Mutating a minibinder against TATA-box-binding protein-associated factor RNA polymerase I subunit B

The target, from Plakobranchus ocellatus, had this sequence: MDQLRQPPELDFSSTYGLAERWRKWKQSMQLYLDLAMKAKSDEEKCSAFLYLIATEGREIFNTFNLDEQKLQNLIDAFDNYCKPKENITVKKSNENRNI

The starting minibinder was: SPNLSPAELAAAERERDALFREAMDLVLAAWDRPTRRIERELRRVKRRLERLAALGVERDHLEKVIRSIDDQIADIRAAN

In silico complex, binder last:
Amino acid sequence: MDQLRQPPELDFSSTYGLAERWRKWKQSMQLYLDLAMKAKSDEEKCSAFLYLIATEGREIFNTFNLDEQKLQNLIDAFDNYCKPKENITVKKSNENRNI
Amino acid sequence: SPNLSPAELAAAERERDALFREAMDLVLAAWDRPTRRIERELRRVKRRLERLAALGVERDHLEKVIRSIDDQIADIRAAN
């Protein structure tokens, strides 16, 4: 346990490939928590998450304004932050296109 | 409950800890190079953890860890 490697810091300096880096980091972090923090509370796991995601990740977290600080809410918020930015699809109205 | 002597339990716990370190090292190595060799080593770690769970060593915890390892194996397979 005291020799268990930690996930590396997640790099937020570029949005290129961020979604895939986050996906891999998330899997590694979840495994780390399961291995090292099995008996810890959700609050303790959140603290570890924020420590492991490092300074830039914590700065991003501070922008989220979460209603509850639960581990799943942290994960969901970063899922949303890191997902690829798609072009906004103009929703086609169901209206008749013939004038 | 485990039917292990205190000495046997201590040995099983040391093996569990070594397997945990190995699993984490392999998962991190797969970050850069998700190879079939890493997949094989994770399957070996999984089998050894399954044996510890069958002996009753923290069965519910090890089953959760095993599911996480399965997710990693699936990810590596998808990359190859």

All structures and mutation effects described here were computational predictions, not measurements.

1. The first design made R21Y and E58D in the starting binder, which served as the template. R21 had rested against target Q3, and E58 had formed a salt bridge with target K38. The pair scored below the template and was dropped. Y21 touched target Q3 and L4, but D58 had no lasting contact. Aspartate may have been too short to reach the lysine, though either mutation could have caused the decline.

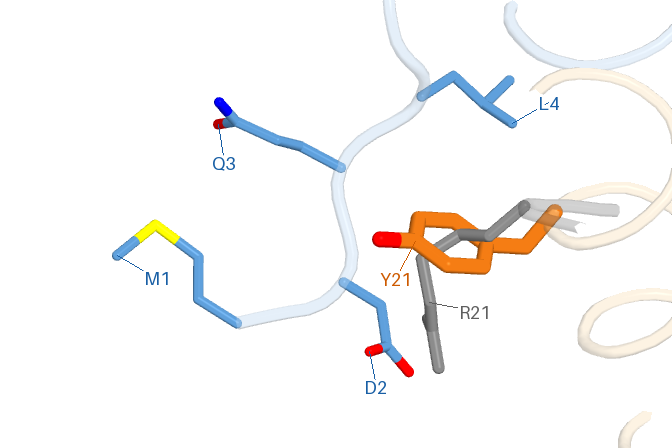
R21Y beside target M1, D2, Q3 and L4, with the old side chain gray, the new one orange and target residues blue. These views use one predicted model apiece and draw its polar contacts as dashes; some don't hold up in repeat predictions, and the text doesn't count them.

2. D71R and Q72E changed neighbors on the binder's third helix, where D71 had grazed target Q27 and Q72 had packed against it. This design was superior by the score and became the template. R71 packed against Q27 and made a hydrogen bond to it involving the backbone. E72 also hydrogen-bonded to Q27 and formed a salt bridge with target K24. The added polar contacts probably helped, but the two contributions could not be separated.

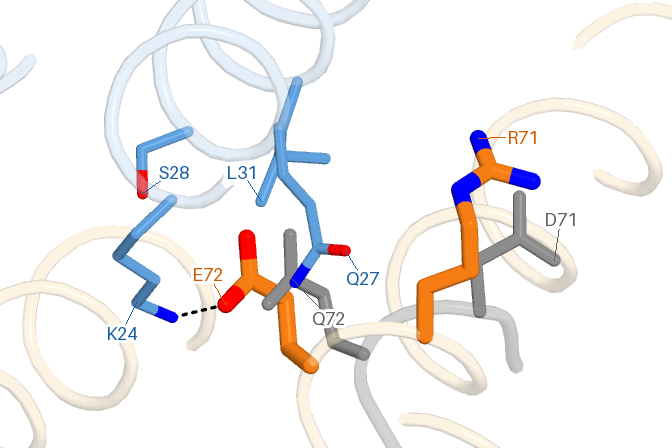
Q72E and D71R with target K24, Q27, S28 and L31.

3. A23L enlarged a residue on the binder's first helix that had made no consistent contact with the target. It was predicted to improve binding and was carried forward. L23 reached target L31 and L35, so the likely benefit was covering two hydrophobic side chains that alanine had been too small to reach.

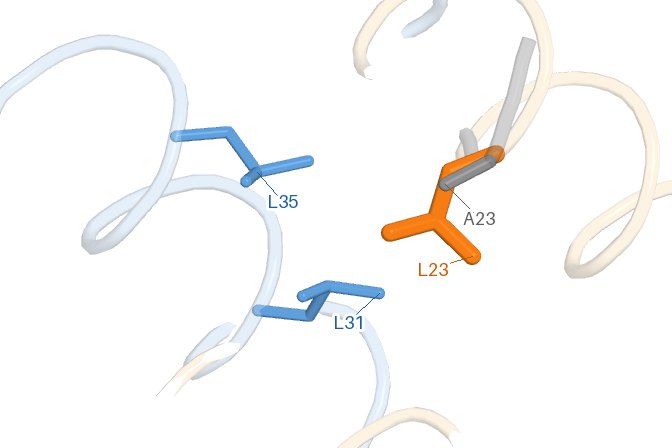
A23L with target L31 and L35.

4. Next came L23Y and K64H. Binder L23 had sat against target L31 and L35, while K64 had packed against target D34 and formed a salt bridge with it. The design scored far below the template and was discarded. No reliable binding pose emerged, so its contacts could not be read. Tyrosine may have been too bulky, or histidine, shorter and mostly neutral, a poor partner for D34.

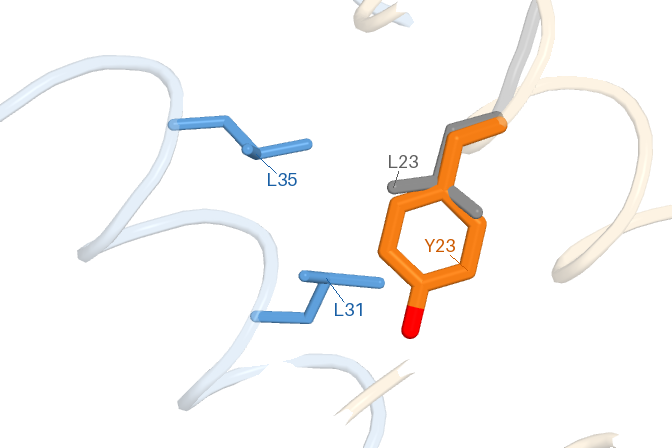
L23Y, overlaid on the template's pose, with target L31 and L35.

5. F20E and V27F both fell on the first helix. Binder F20 had touched target M1 and L35, and V27 had only brushed target S28 and L31. Together they were predicted to impair binding and were not kept. F27 packed against target Q27 and L31, but E20 retained only L35. Binder L23 also lost L35, and binder W31 lost a hydrogen bond to target S28. A charge beside a hydrophobic patch or crowding by the new ring could have been responsible.

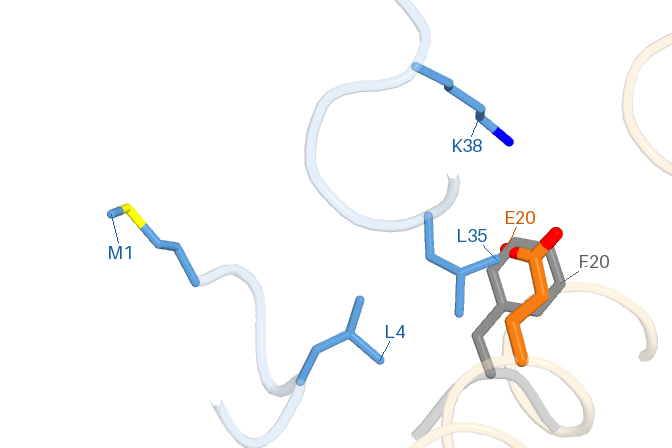
F20E with target M1, L4, L35 and K38.

6. F20L, made alone, replaced the ring that had touched target M1 and L35 with a smaller hydrophobic side chain. It was far inferior by the score, so F20 stayed. L20 kept only L35, and binder L23 and W31 lost the same contacts as in design 5. Hydrophobicity alone was apparently not enough, and the ring may have helped seat the helix. The contacts did not explain why this drop exceeded the previous one.

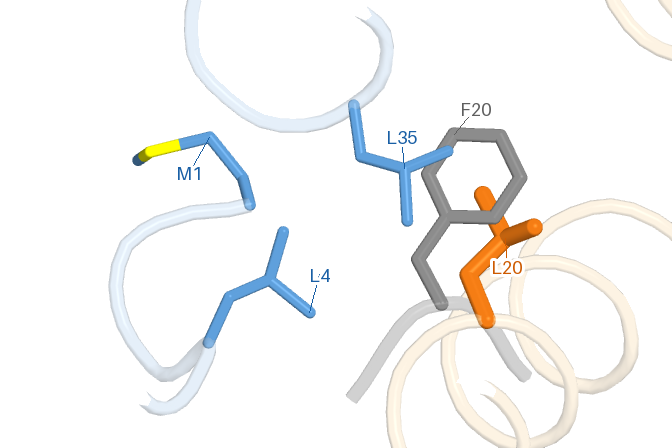
F20L with target M1, L4 and L35.

7. R21K was paired with M24W. In the template, R21 had touched target L4, and M24 had packed against target L31, Y32 and L35. The design scored above the template and replaced it. K21 still touched L4. W24 kept methionine's partners, added target L4, P7 and S28, and hydrogen-bonded to the backbone of target R5. Elsewhere, binder D75 gained a salt bridge with target K24. The broad indole, spanning the target's N-terminal loop and its helix, was the likelier source of the gain.

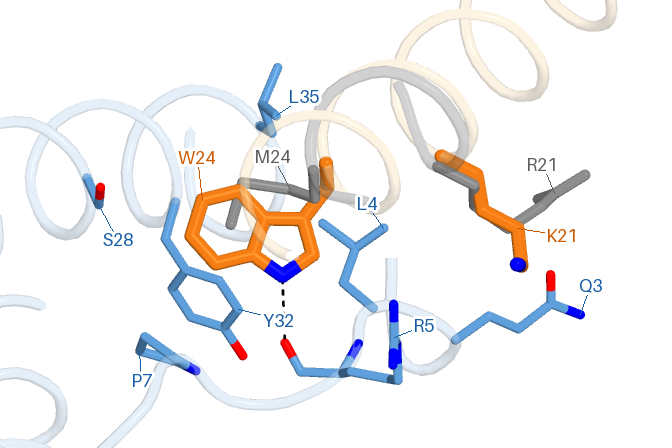
M24W and R21K with target L4, R5, P7, S28, Y32 and L35.

8. K21S and E72N removed two binder charges. K21 had lain against target L4, while E72 had a salt bridge with target K24 and a hydrogen bond to target Q27. The score was essentially unchanged, and the template stood. S21 and N72 made only glancing contacts, and binder D75 also lost its bridge to K24. Those bridges therefore seemed dispensable, perhaps because exposed charges are already well satisfied by water.

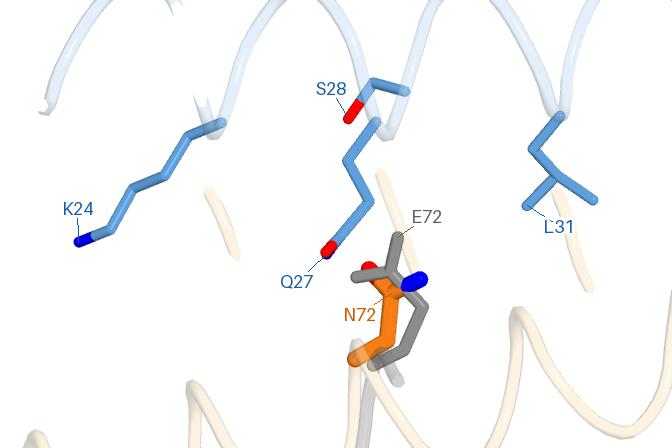
E72N with target K24, Q27, S28 and L31.

9. L28I and S68P altered binder residues that had packed against target R5 and L31, respectively. The result was inferior by the score and was set aside. I28 still touched R5, but P68 hardly reached L31, and binder H61 lost its packing against target D34. Proline lacks a backbone NH and tends to distort helices, making it a plausible cause, although isoleucine's different branching could also have mattered.

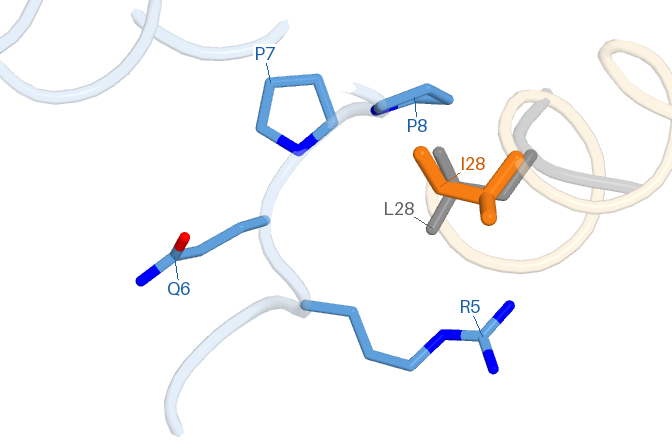
L28I with target R5, Q6, P7 and P8.

10. W24I changed only the binder tryptophan, which had touched target L4, P7, S28, L31, Y32 and L35 and hydrogen-bonded to the R5 backbone. It was predicted to impair binding severely and was rejected. I24 touched just R5, L31 and L35, without the hydrogen bond, and binder L23, H61 and D75 each lost a contact. Isoleucine was probably too compact to fill the space between loop and helix.

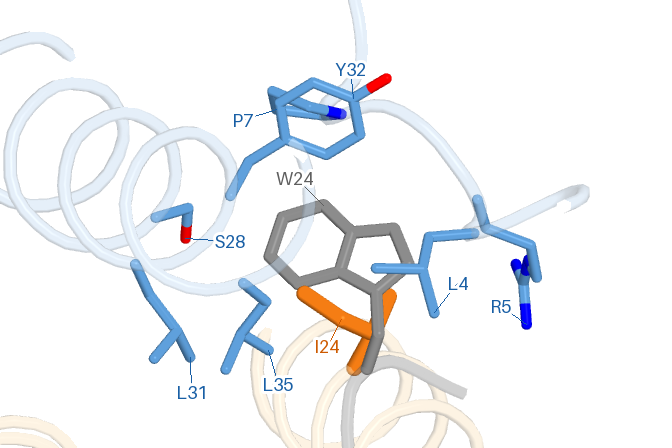
W24I with target L4, R5, P7, S28, L31, Y32 and L35.

11. W24M restored the original methionine in place of the ring spanning the target's loop and helix, while S68T changed a residue lying against target L31. This scored far below the template, which was retained. T68 still touched L31. M24 reached target P7, S28, L31 and Y32 but missed L4, L35 and the R5 backbone. That fitted tryptophan having driven the gain in design 7, though a cost from threonine could not be excluded.

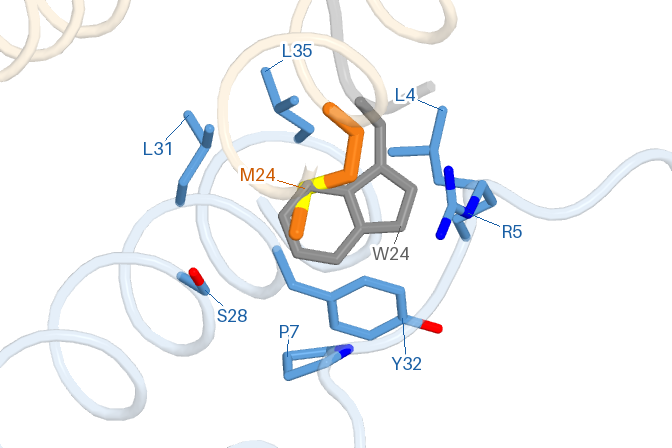
W24M with target L4, R5, P7, S28, L31, Y32 and L35.

12. The next mutations were L28Y and D75N. Binder L28 had packed against target R5, and D75 had formed salt bridges with target R23 and K24 and a hydrogen bond to Q27. By the score the design was inferior, and it went no further. Y28 added contact with target P8, but binder D25 lost its salt bridge to R5, and N75 kept only a hydrogen bond to R23. The lost charge pairs may have outweighed the extra packing.

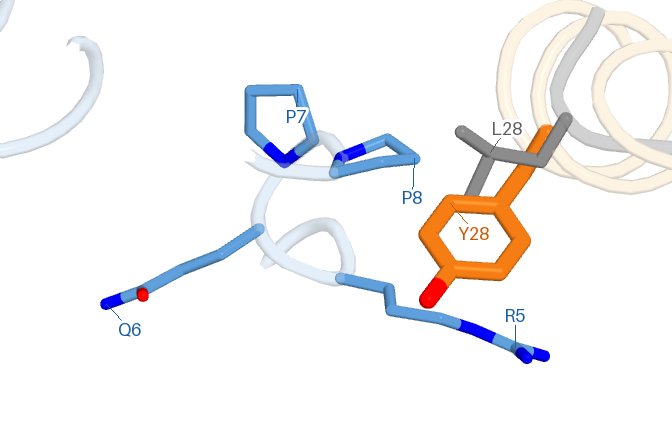
L28Y with target R5, Q6, P7 and P8.

13. K21R came with W31Y. Binder K21 had touched target L4, and W31 had packed against target P8, K24 and W25 while hydrogen-bonding to S28. The design scored about level with the template and was not adopted. R21 formed a salt bridge with target D2. Y31 lost W25 but kept P8, K24 and the hydrogen bond, so tyrosine seemed an adequate substitute here.

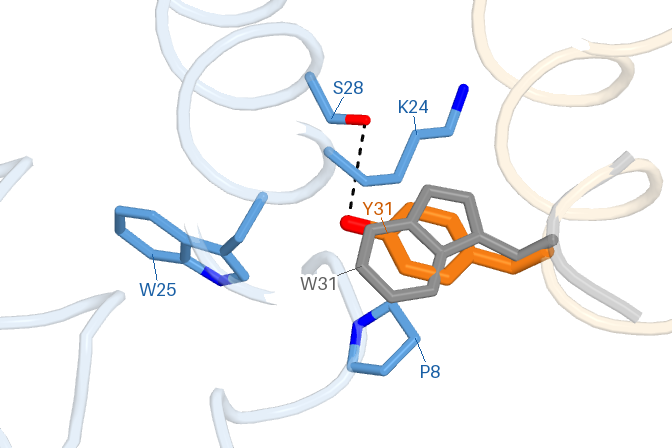
W31Y with target P8, K24, W25 and S28.

14. W24Y put a different aromatic at the binder position that had linked the target's loop to its helix and hydrogen-bonded to the R5 backbone. It was far inferior by the score, and tryptophan remained. Y24 kept that bond and most of the packing, though it lost target P7. Binder L23, D25 and H61 lost interactions, while binder R16 and R71 came near the like-charged target K38 and R23, respectively. Tyrosine's different shape may have shifted the whole binder into a poorer fit.

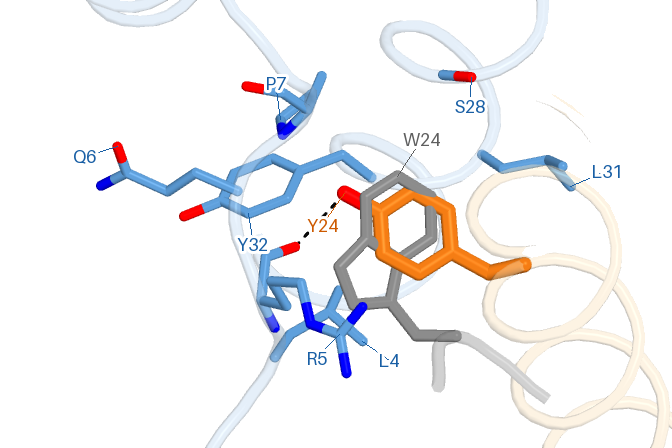
W24Y with target L4, R5, Q6, P7, S28, L31 and Y32.

15. W24Y was then combined with L28V, changing both the loop-spanning tryptophan and the binder leucine that had rested on target R5. The pair also scored far below the template and was dropped. Y24 held the backbone hydrogen bond but missed target P7, S28 and L31, and V28 scarcely touched R5. Binder D25 again lost its salt bridge. Since W24Y alone had been very costly, valine's own effect was unclear.

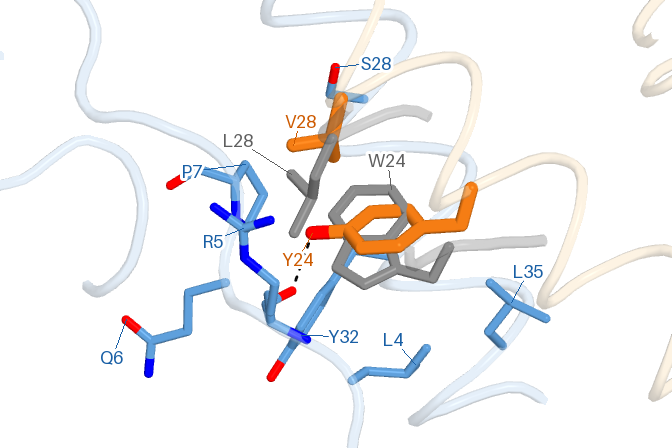
W24Y and L28V with target L4, R5, Q6, P7, S28, Y32 and L35.

16. W31M and K64M introduced two methionines. Binder W31 had contacted target P8, K24, W25 and S28, and K64 had formed a salt bridge with target D34. Predicted binding hardly changed, and the template was kept. M31 touched only P8, M64 lay against D34 without a charge pair, and binder E58 lost its bridge to target K38. These interactions apparently mattered little, which also cast doubt on the lost E58 bridge as the explanation for design 1.

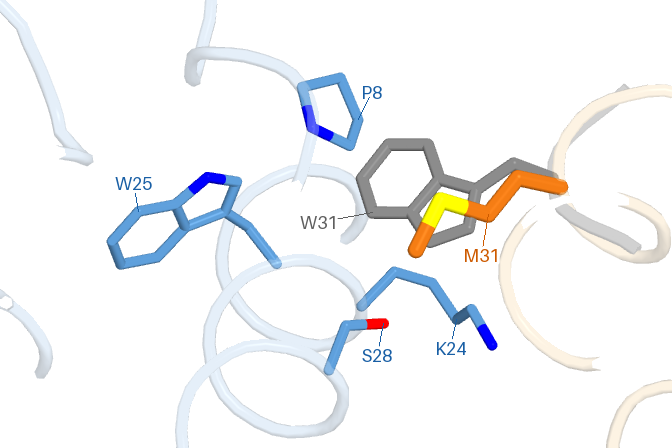
W31M with target P8, K24, W25 and S28.

17. K21G removed a binder side chain that had touched target L4, and W24L replaced the ring between the target's loop and helix. The mutations were predicted to impair binding greatly and were not retained. G21 barely reached L4, while L24 touched only target L4, L31 and L35 and lacked the backbone hydrogen bond. Losing the indole was the likely main cause, although glycine may also have destabilized the binder's helix.

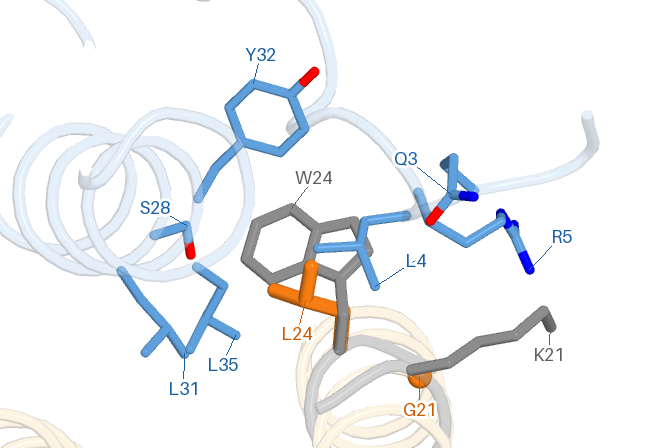
W24L and K21G with target Q3, L4, R5, S28, L31, Y32 and L35.

Design 7 was the best overall, carrying R21K, A23L, M24W, D71R and Q72E. It scored far above the starting binder and had a confidently predicted interface. Its sequence was: SPNLSPAELAAAERERDALFKELWDLVLAAWDRPTRRIERELRRVKRRLERLAALGVERDHLEKVIRSIDREIADIRAAN

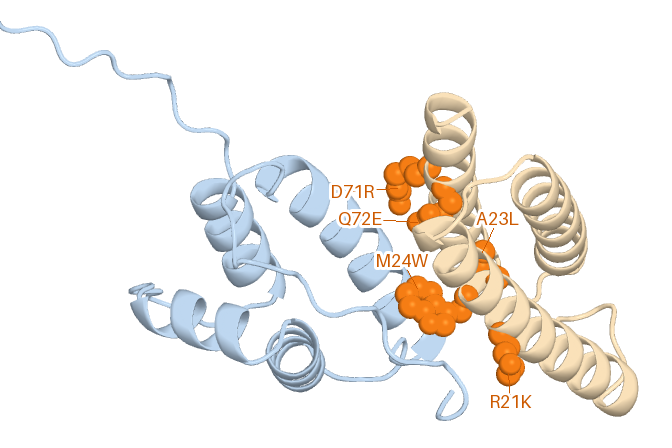
The final complex, with the target pale blue, the binder pale orange and side chains that differ from the start as orange spheres.

Above all, the predictions favored hydrophobic side chains of the right shape against target L31, Y32, L35 and the nearby N-terminal loop. Binder position 24 needed tryptophan, which spanned both regions and hydrogen-bonded to the target's R5 backbone. Every design that replaced it, whether with isoleucine, leucine, methionine or tyrosine, scored far lower. Beside it, phenylalanine was preferred at binder position 20, against target L35, and leucine at 23, against target L31 and L35.

Around that core, the predictions favored binder R71 and E72 as a pair near target Q27 and K24, although asparagine was tolerated at 72. Binder positions 21, 31 and 64 also accepted some substitutions, and several salt bridges were lost at no apparent cost. Keeping binder L28 and D25 against target R5, and D75 near target R23, looked prudent on less direct evidence. The clearest things to avoid were replacing binder W24 or shrinking F20 to leucine. Tyrosine at 23, phenylalanine at 27 and proline at 68 were also suspect, but each was tested only alongside another mutation.